Biochemist: The target is GrpE, the nucleotide exchange factor for the chaperone DnaK.

Target sequence: MEETKEQNVTNEEIDETIIDENQDVTEEDHEANAEKSKEINIEEILQENEQLKQETTQLKDRMLRIQAEYDNFKRRTNEERLAERKYQSEKLAIALLSVLDNFERALQVEITEENKGLMDGMQMIYNQFAEALQSEEITAINAVNEQFDPNIHQAVMQVEDESVESNIVVEELQKGYMLKDKVIRPAMVKVNK

Starting binder: MSIEEIRERLEEKSEKMIEYFEELNESLIKLIDLLEEGADIESEEAKEIFDKFIETLEKIIEL

The predicted pose of the binder on its target:
């Protein structure tokens, strides 16, 4: 096969030295040279085949390592992105719930003649704030006098009050909140045994 | 405007909202302390606290 035109342009080095040794020829030398040339060609092809197999295996191994490194990088980058978004949402919710808790704490202060104007003003502002939250579908969880529901309530105490039905929430210790149908924070309650 | 620029603007709004909620909490806690101690609610200190509380609410409403 004589299509080594692209590969063997610098082919002056390979074959000229070997041919010089075979210039003096007899009939036996003709046949011996022919068989020797044939065996050499086969052996060279087998060696090249084995080298190509090794190179192919090495290239495949390198490709698999690169693929694994890319997959690990992609996975790690995605995990970092999801964790960052979760952290920001939680931080916003914590700040909002703290505002709601502090508003209610302020409104629990005893009204006096001296503070009535301020307390009335704070009540009006709270009502407007609550209405804005309701328009965003953030609502308080109903707790007192409701049947205990572990999906929206968290029982932190149990009491025994014979005047109240079993499994009824008797007191709200911390108000819980929902966003639409999702619980942001469960209501912490006392439940009657 | 690119999708990345839109995302950055939304993240900035979220961070500002958190900051304003934290400021509102600081003002509320100071107001609660004044009310529970029976402090003079017409003092210059109480007035500054209430003014800050209202200013923060206005920032939240405008955001």
């Amino acid at each position: 096969m004589e299509e080594t035109k692209e590969q063997n342009v610098t082919n002056e080095e390979i074959d000229e030295t070997i041919i010089d040794e075979n210039q003096d020829v007899t009939e036996e030398d003709h046949e011996a040279n022919a068989e020797k040339s044939k065996e050499i060609n086969i052996e060279e092809i087998l060696q090249e085949n084995e080298q190509l197999k090794q190179e192919t295996t090495q290239l495949k191994d390198r490709m698999l390592r690169i693929q694994a490194e890319y997959d690990n990088f992609k996975r790690r980058t995605n995990e970092e992105r999801l964790a960052e978004r979760k952290y920001q949402s939680e931080k916003l919710a914590i700040a909002l719930l703290s505002v709601l808790d502090n508003f209610e704490r302020a409104l629990q202060v005893e009204i006096t003649e001296e503070n009535k104007g301020l307390m009335d003003g704070m009540q009006m502002i709270y009502n407007q704030f609550a209405e804005a939250l309701q328009s965003e579908e953030i609502t308080a969880i109903n707790a007192v006098n409701e049947q205990f529901d572990p999906n929206i309530h968290q029982a932190v105490m149990q009491v025994e009050d014979e005047s109240v039905e079993s499994n009824i929430v008797v007191e709200e210790l911390q108000k819980g909140y929902m966003l639409k149908d999702k619980v942001i924070r469960p209501a912490m309650v006392k439940v009657n045994k | 405007m690119s999708i990345e620029e839109i995302r950055e603007r939304l993240e900035e709004k979220s961070e500002k909202m958190i900051e304003y909620f934290e400021e509102l909490n600081e003002s509320l806690i100071k107001l609660i302390d004044l009310l529970e101690e029976g402090a003079d609610i017409e003092s210059e200190e109480a007035k500054e606290i209430f003014d800050k509380f209202i200013e923060t609410l206005e920032k939240i409403i405008e955001l």

Where is the site?

Structural biologist: On a mostly helical surface, with hydrophobic residues such as Leu92, Val99, Phe103 and Leu118 among polar ones. The two-helix binder has 63 residues, so higher numbers here belong to the target. Every structure and binding effect I describe is computed, not measured.

Biochemist: Each trial edits the best design so far, the template. What's the likely effect of tyrosine in place of Ile18, Asn25 and Glu36 together?

Structural biologist: Ile18 touches Lys91 and Leu92, Asn25 contacts Ser98 and hydrogen-bonds to Asn102 and Val99's backbone, and Glu36 pairs with Arg105. Likely a large loss in predicted binding. No reliable complex emerges; three bulky rings may crowd the interface.

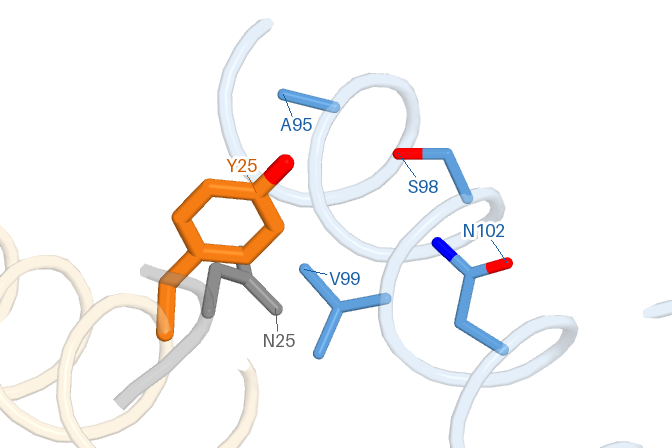
Tyrosine (orange) in place of Asn25 (gray), with target Ser98, Val99 and Asn102 (blue). Dashes in these pictures mark polar contacts in a single prediction; the discussion ignores those that don't recur across predictions.

Biochemist: Does isoleucine in place of Leu28 help or hurt?

Structural biologist: Leu28 rests against Asn102 and Phe103. It hurts badly, by prediction. The binder finds no dependable placement. Both side chains are equally large and greasy, so isoleucine's branch near the backbone probably fits poorly.

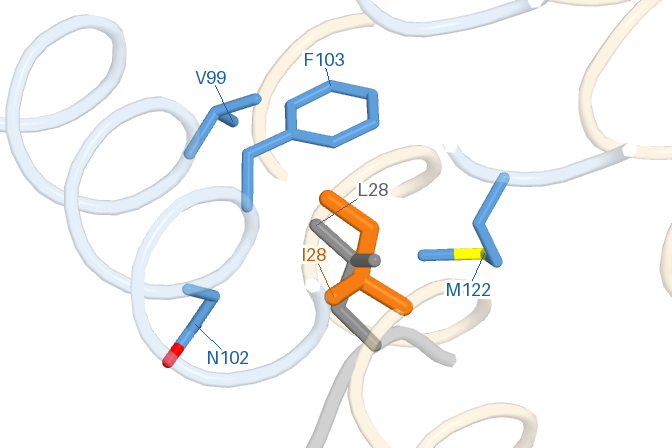
Isoleucine in place of Leu28, with target Asn102 and Phe103.

Biochemist: Do glutamine in place of Leu24, histidine in place of Asn25 and asparagine in place of Ile41 disrupt association?

Structural biologist: Leu24 touches Val99, Asn25 makes its hydrogen bonds, and Ile41, in the binder's loop, meets Asn115. Yes, predicted association is severely disrupted. The pose is uncertain. Lost hydrophobic packing or a ring at position 25 could be responsible.

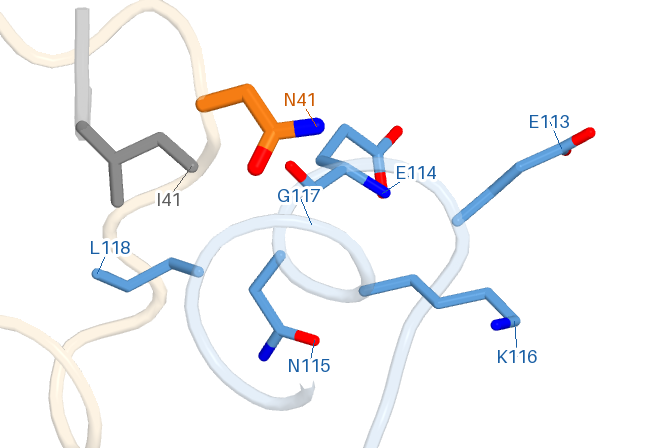
Asparagine in place of Ile41, overlaid on the template's pose, with target Asn115 and Leu118.

Biochemist: Should I expect threonine in place of Ile18 to boost binding?

Structural biologist: Ile18 lies against Lys91 and Leu92. No, expect essentially no change. Threonine keeps both contacts, and Leu28 picks up Val99. A smaller branched residue apparently suffices, but the template stays.

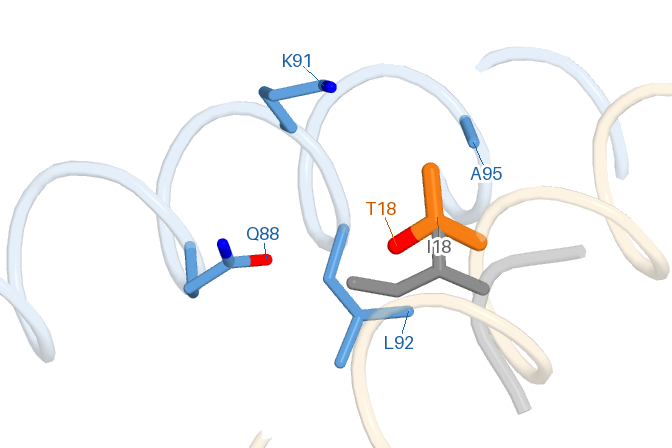
Threonine in place of Ile18, with target Lys91 and Leu92.

Biochemist: Might the variant with tryptophan in place of Leu35 be expected to bind more poorly?

Structural biologist: Leu35 nestles among Val109, Leu118 and Met119. Yes, far poorer binding is expected. No convincing complex forms, plausibly because the indole is too large for that hydrophobic patch.

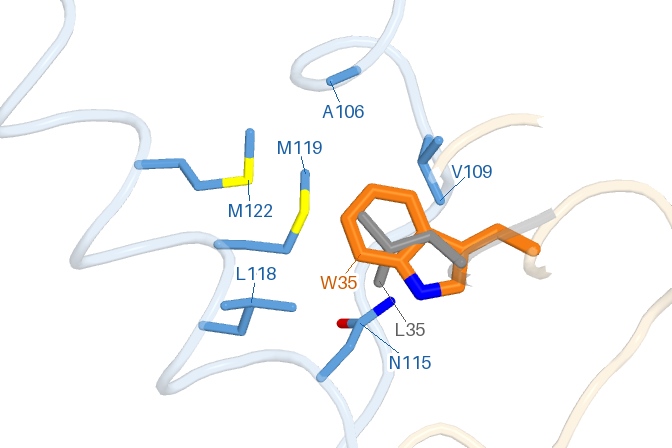
Tryptophan in place of Leu35, with target Val109, Leu118 and Met119.

Biochemist: What's the likely effect of tyrosine in place of Asn25 alone?

Structural biologist: Asn25 sits against Ser98 and Val99, bonding to the latter's backbone and to Asn102. Likely a large loss in computed binding. With no trustworthy pose, I can only infer that the ring cannot replace a compact amide. This edit could by itself account for the first trial.

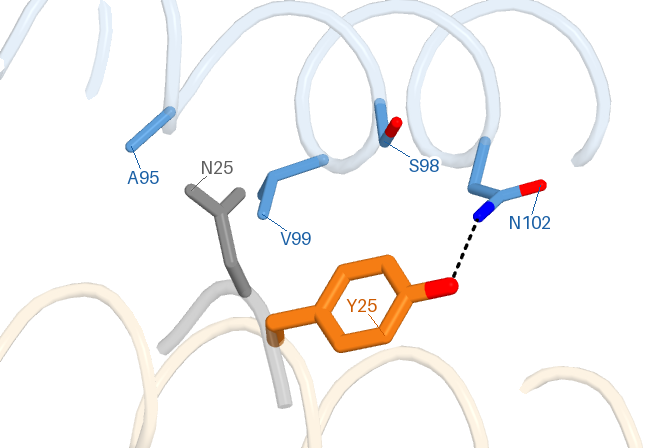
Tyrosine in place of Asn25, with target Ser98, Val99 and Asn102.

Biochemist: Do tyrosine in place of Glu15, histidine in place of Phe21 and arginine in place of Glu22 help or hurt?

Structural biologist: The glutamates graze Gln88 and Lys91 respectively, while Phe21 reaches Leu92, Ala95, Leu96, Val99 and Phe129. The edits are predicted to hurt greatly. Docking becomes unreliable. I suspect polar histidine in that greasy hollow, though it isn't tested alone.

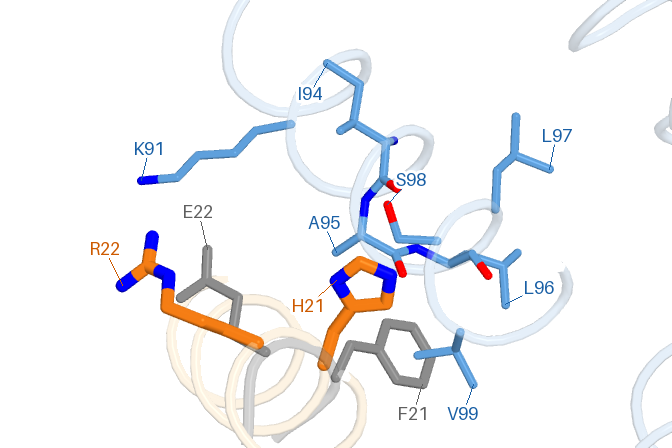
Histidine in place of Phe21 and arginine in place of Glu22, overlaid on the template's pose, with target Lys91, Ala95, Leu96 and Val99.

Biochemist: Does valine in place of Ile29 disrupt association?

Structural biologist: Ile29 only brushes Asn102. No, predicted association is about the same. Valine brushes it too, so the missing carbon probably contributes little. The template stands.

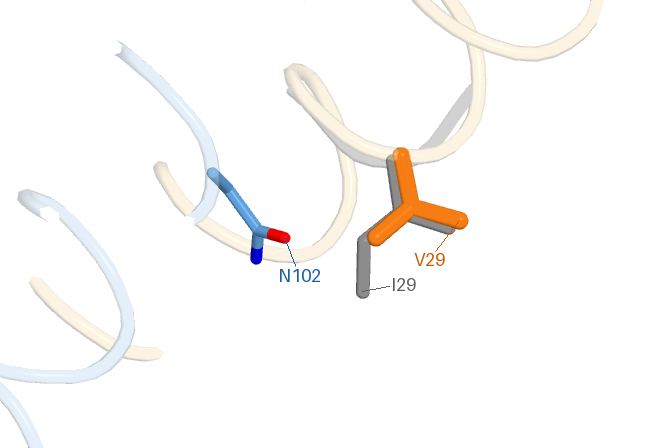
Valine in place of Ile29, with target Asn102.

Biochemist: Should I expect leucine in place of Met17, threonine in place of Ile32 and asparagine in place of Glu62 to boost binding?

Structural biologist: Met17 touches Leu92, Ile32 meets Asn102, Arg105 and Ala106, and Glu62 has no lasting target contact. Yes, a boost is predicted, and this becomes the template. Leu17 keeps Leu92, while Thr32 keeps Arg105 and Ala106 but leaves Asn102. Asp33 gains a salt bridge to Arg105, although Arg7 approaches the like-charged Arg85. The bridge may help, but no single edit can be credited.

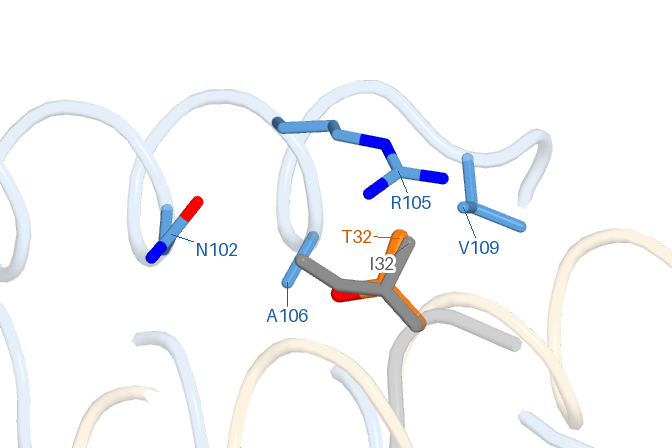
Threonine in place of Ile32, with target Asn102, Arg105 and Ala106.

Biochemist: Might the variant with valine in place of Ile18, alanine in place of Asn25 and lysine in place of Leu57 be expected to bind more poorly?

Structural biologist: Ile18 meets Lys91 and Leu92, Asn25 bonds to Val99 and Asn102, and Leu57, on the second helix, touches Ile125. Yes, much poorer binding is expected. No credible pose results. Alanine cannot make the amide's hydrogen bonds, and lysine brings charge to a hydrophobic contact; either might be the cause.

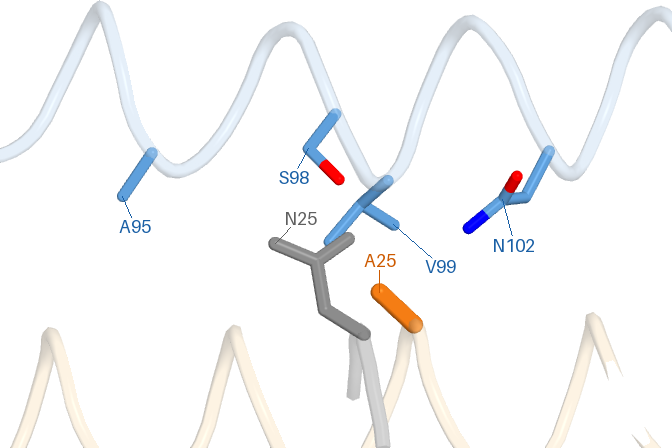
Alanine in place of Asn25, with target Ser98, Val99 and Asn102.

Biochemist: What's the likely effect of lysine in place of Glu15?

Structural biologist: Glu15 skims Gln88. Likely no real change in predicted binding. Lysine settles against Gln88 and Phe21 picks up Phe129 in this model, yet the template stays. This edge position seems to tolerate either charge.

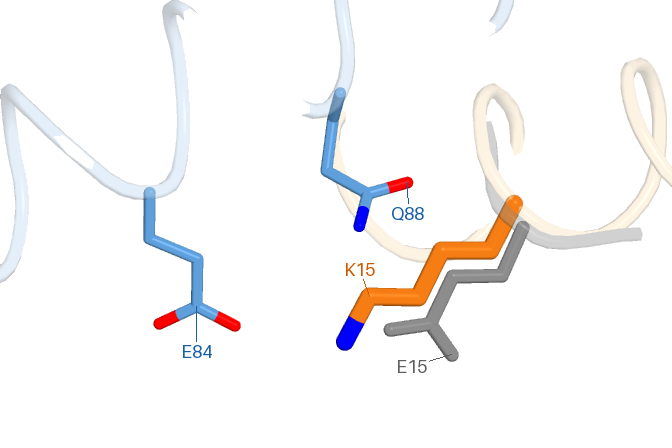
Lysine in place of Glu15, with target Glu84 and Gln88.

Biochemist: Do methionine in place of Arg7, valine in place of Ile29 and tyrosine in place of Leu35 help or hurt?

Structural biologist: Arg7 touches Arg81 and lies near Arg85, Ile29 now rests on Asn102, and Leu35 contacts Val109, Asn115, Leu118 and Met119. The edits hurt a great deal, by prediction. Met7 touches Arg85, Val29 grazes Asn102 and Arg105, and Glu11 nears the like-charged Glu84. Tyr35 keeps Val109 and hydrogen-bonds to Asn115, but loses Leu118 and Met119. Given the tryptophan result, I suspect that ring most.

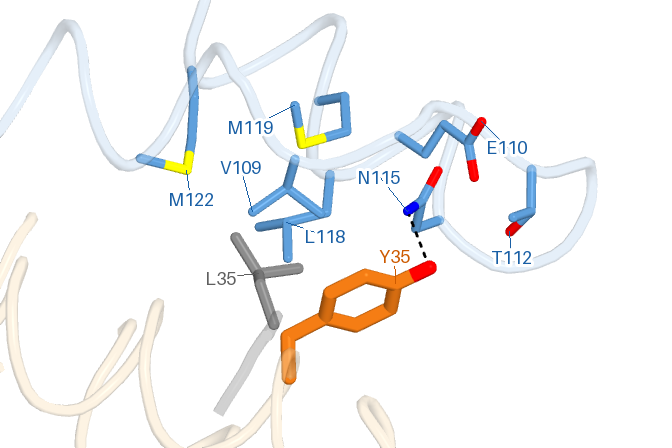
Tyrosine in place of Leu35, with target Val109, Asn115, Leu118 and Met119.

Biochemist: Does serine in place of Glu22 disrupt association?

Structural biologist: Glu22 just reaches Lys91. No, modelled association is largely unaffected. Serine makes no persistent contact, suggesting that this touch matters little. The template is kept.

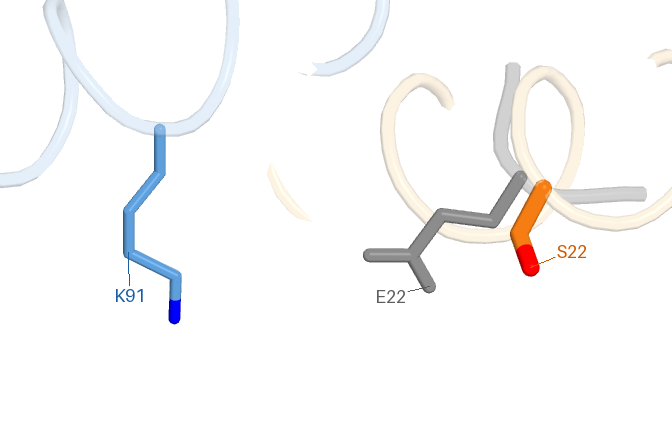
Serine in place of Glu22, with target Lys91.

Biochemist: Should I expect lysine in place of Arg7 to boost binding?

Structural biologist: Arg7 leans on Arg81, close to both its positive charge and Arg85's. No, expect about the same binding, so the template holds. Lysine remains near Arg81, presumably preserving some repulsion.

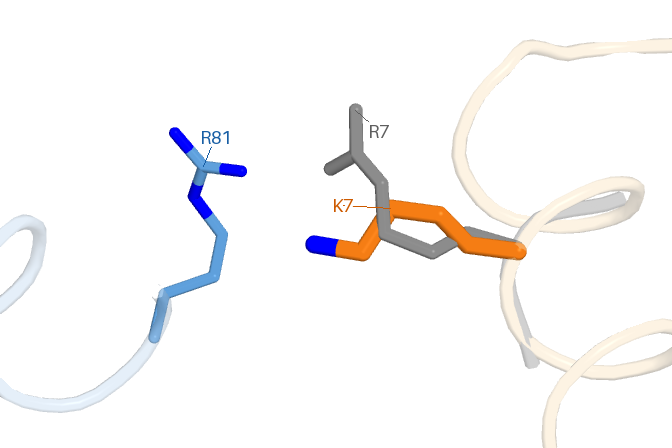
Lysine in place of Arg7, with target Arg81.

Biochemist: Might the variant with proline in place of Ile49 be expected to bind more poorly?

Structural biologist: Ile49, on the second helix, has no regular target contact. No; it is predicted to bind better, and it becomes the template. Proline makes no steady contact either. Elsewhere, Ile18 gains Ala95, Leu24 trades Val99 for Phe129, and Asn25 stops packing against Ser98. Arg7 leaves Arg85, while Glu11 nears Glu84. Proline often bends helices and might reseat the binder, but the contacts don't clearly explain the gain.

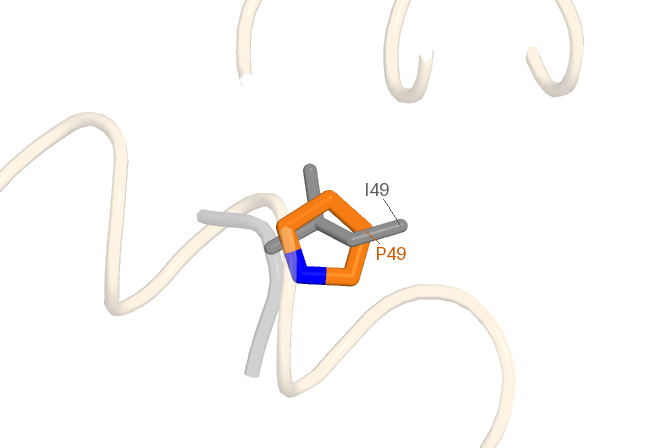
Proline in place of Ile49, with the previous binder overlaid on the new pose.

Biochemist: Which design is best overall?

Structural biologist: That one, carrying Leu17, Thr32, Pro49 and Asn62. It has a confidently modelled interface and is predicted to bind far better than the start.

Final binder: MSIEEIRERLEEKSEKLIEYFEELNESLIKLTDLLEEGADIESEEAKEPFDKFIETLEKIINL

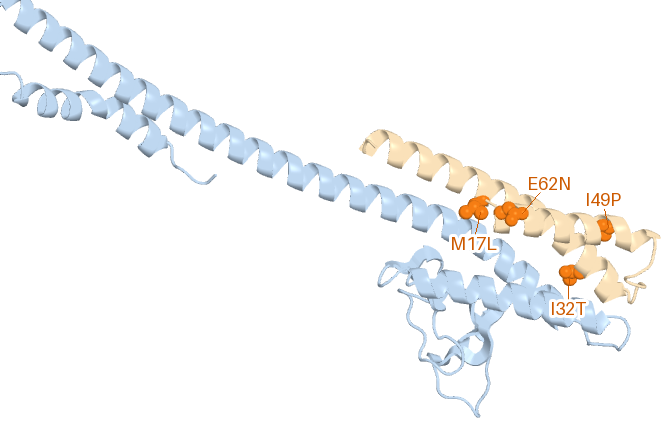
The final complex, with target pale blue, binder pale orange and changed side chains as orange spheres.

Biochemist: So what does this target want?

Structural biologist: The predictions favor a hydrophobic stripe along the binder's first helix: Leu17 on Leu92, Phe21 among Leu92, Ala95, Leu96 and Val99, Leu24 on Phe129, Leu28 on Phe103, and Leu35 against Val109 and Leu118. Ile41, Phe50, Phe53 and Leu57 extend it over Leu118, Phe103 and Ile125.

They also favor asparagine at 25, hydrogen-bonding to Ser98 and Asn102 in the final model, with Thr32 and the acidic Asp33 and Glu36 around Arg105. Binder positions 7, 15, 18, 22 and 29 each tolerate a substitution.

Avoid isoleucine at 28, large aromatics at 35 and tyrosine at 25. Other replacements of Asn25, and polar residues at 21, 24, 41 or 57, also look risky, though that evidence comes only from combined edits.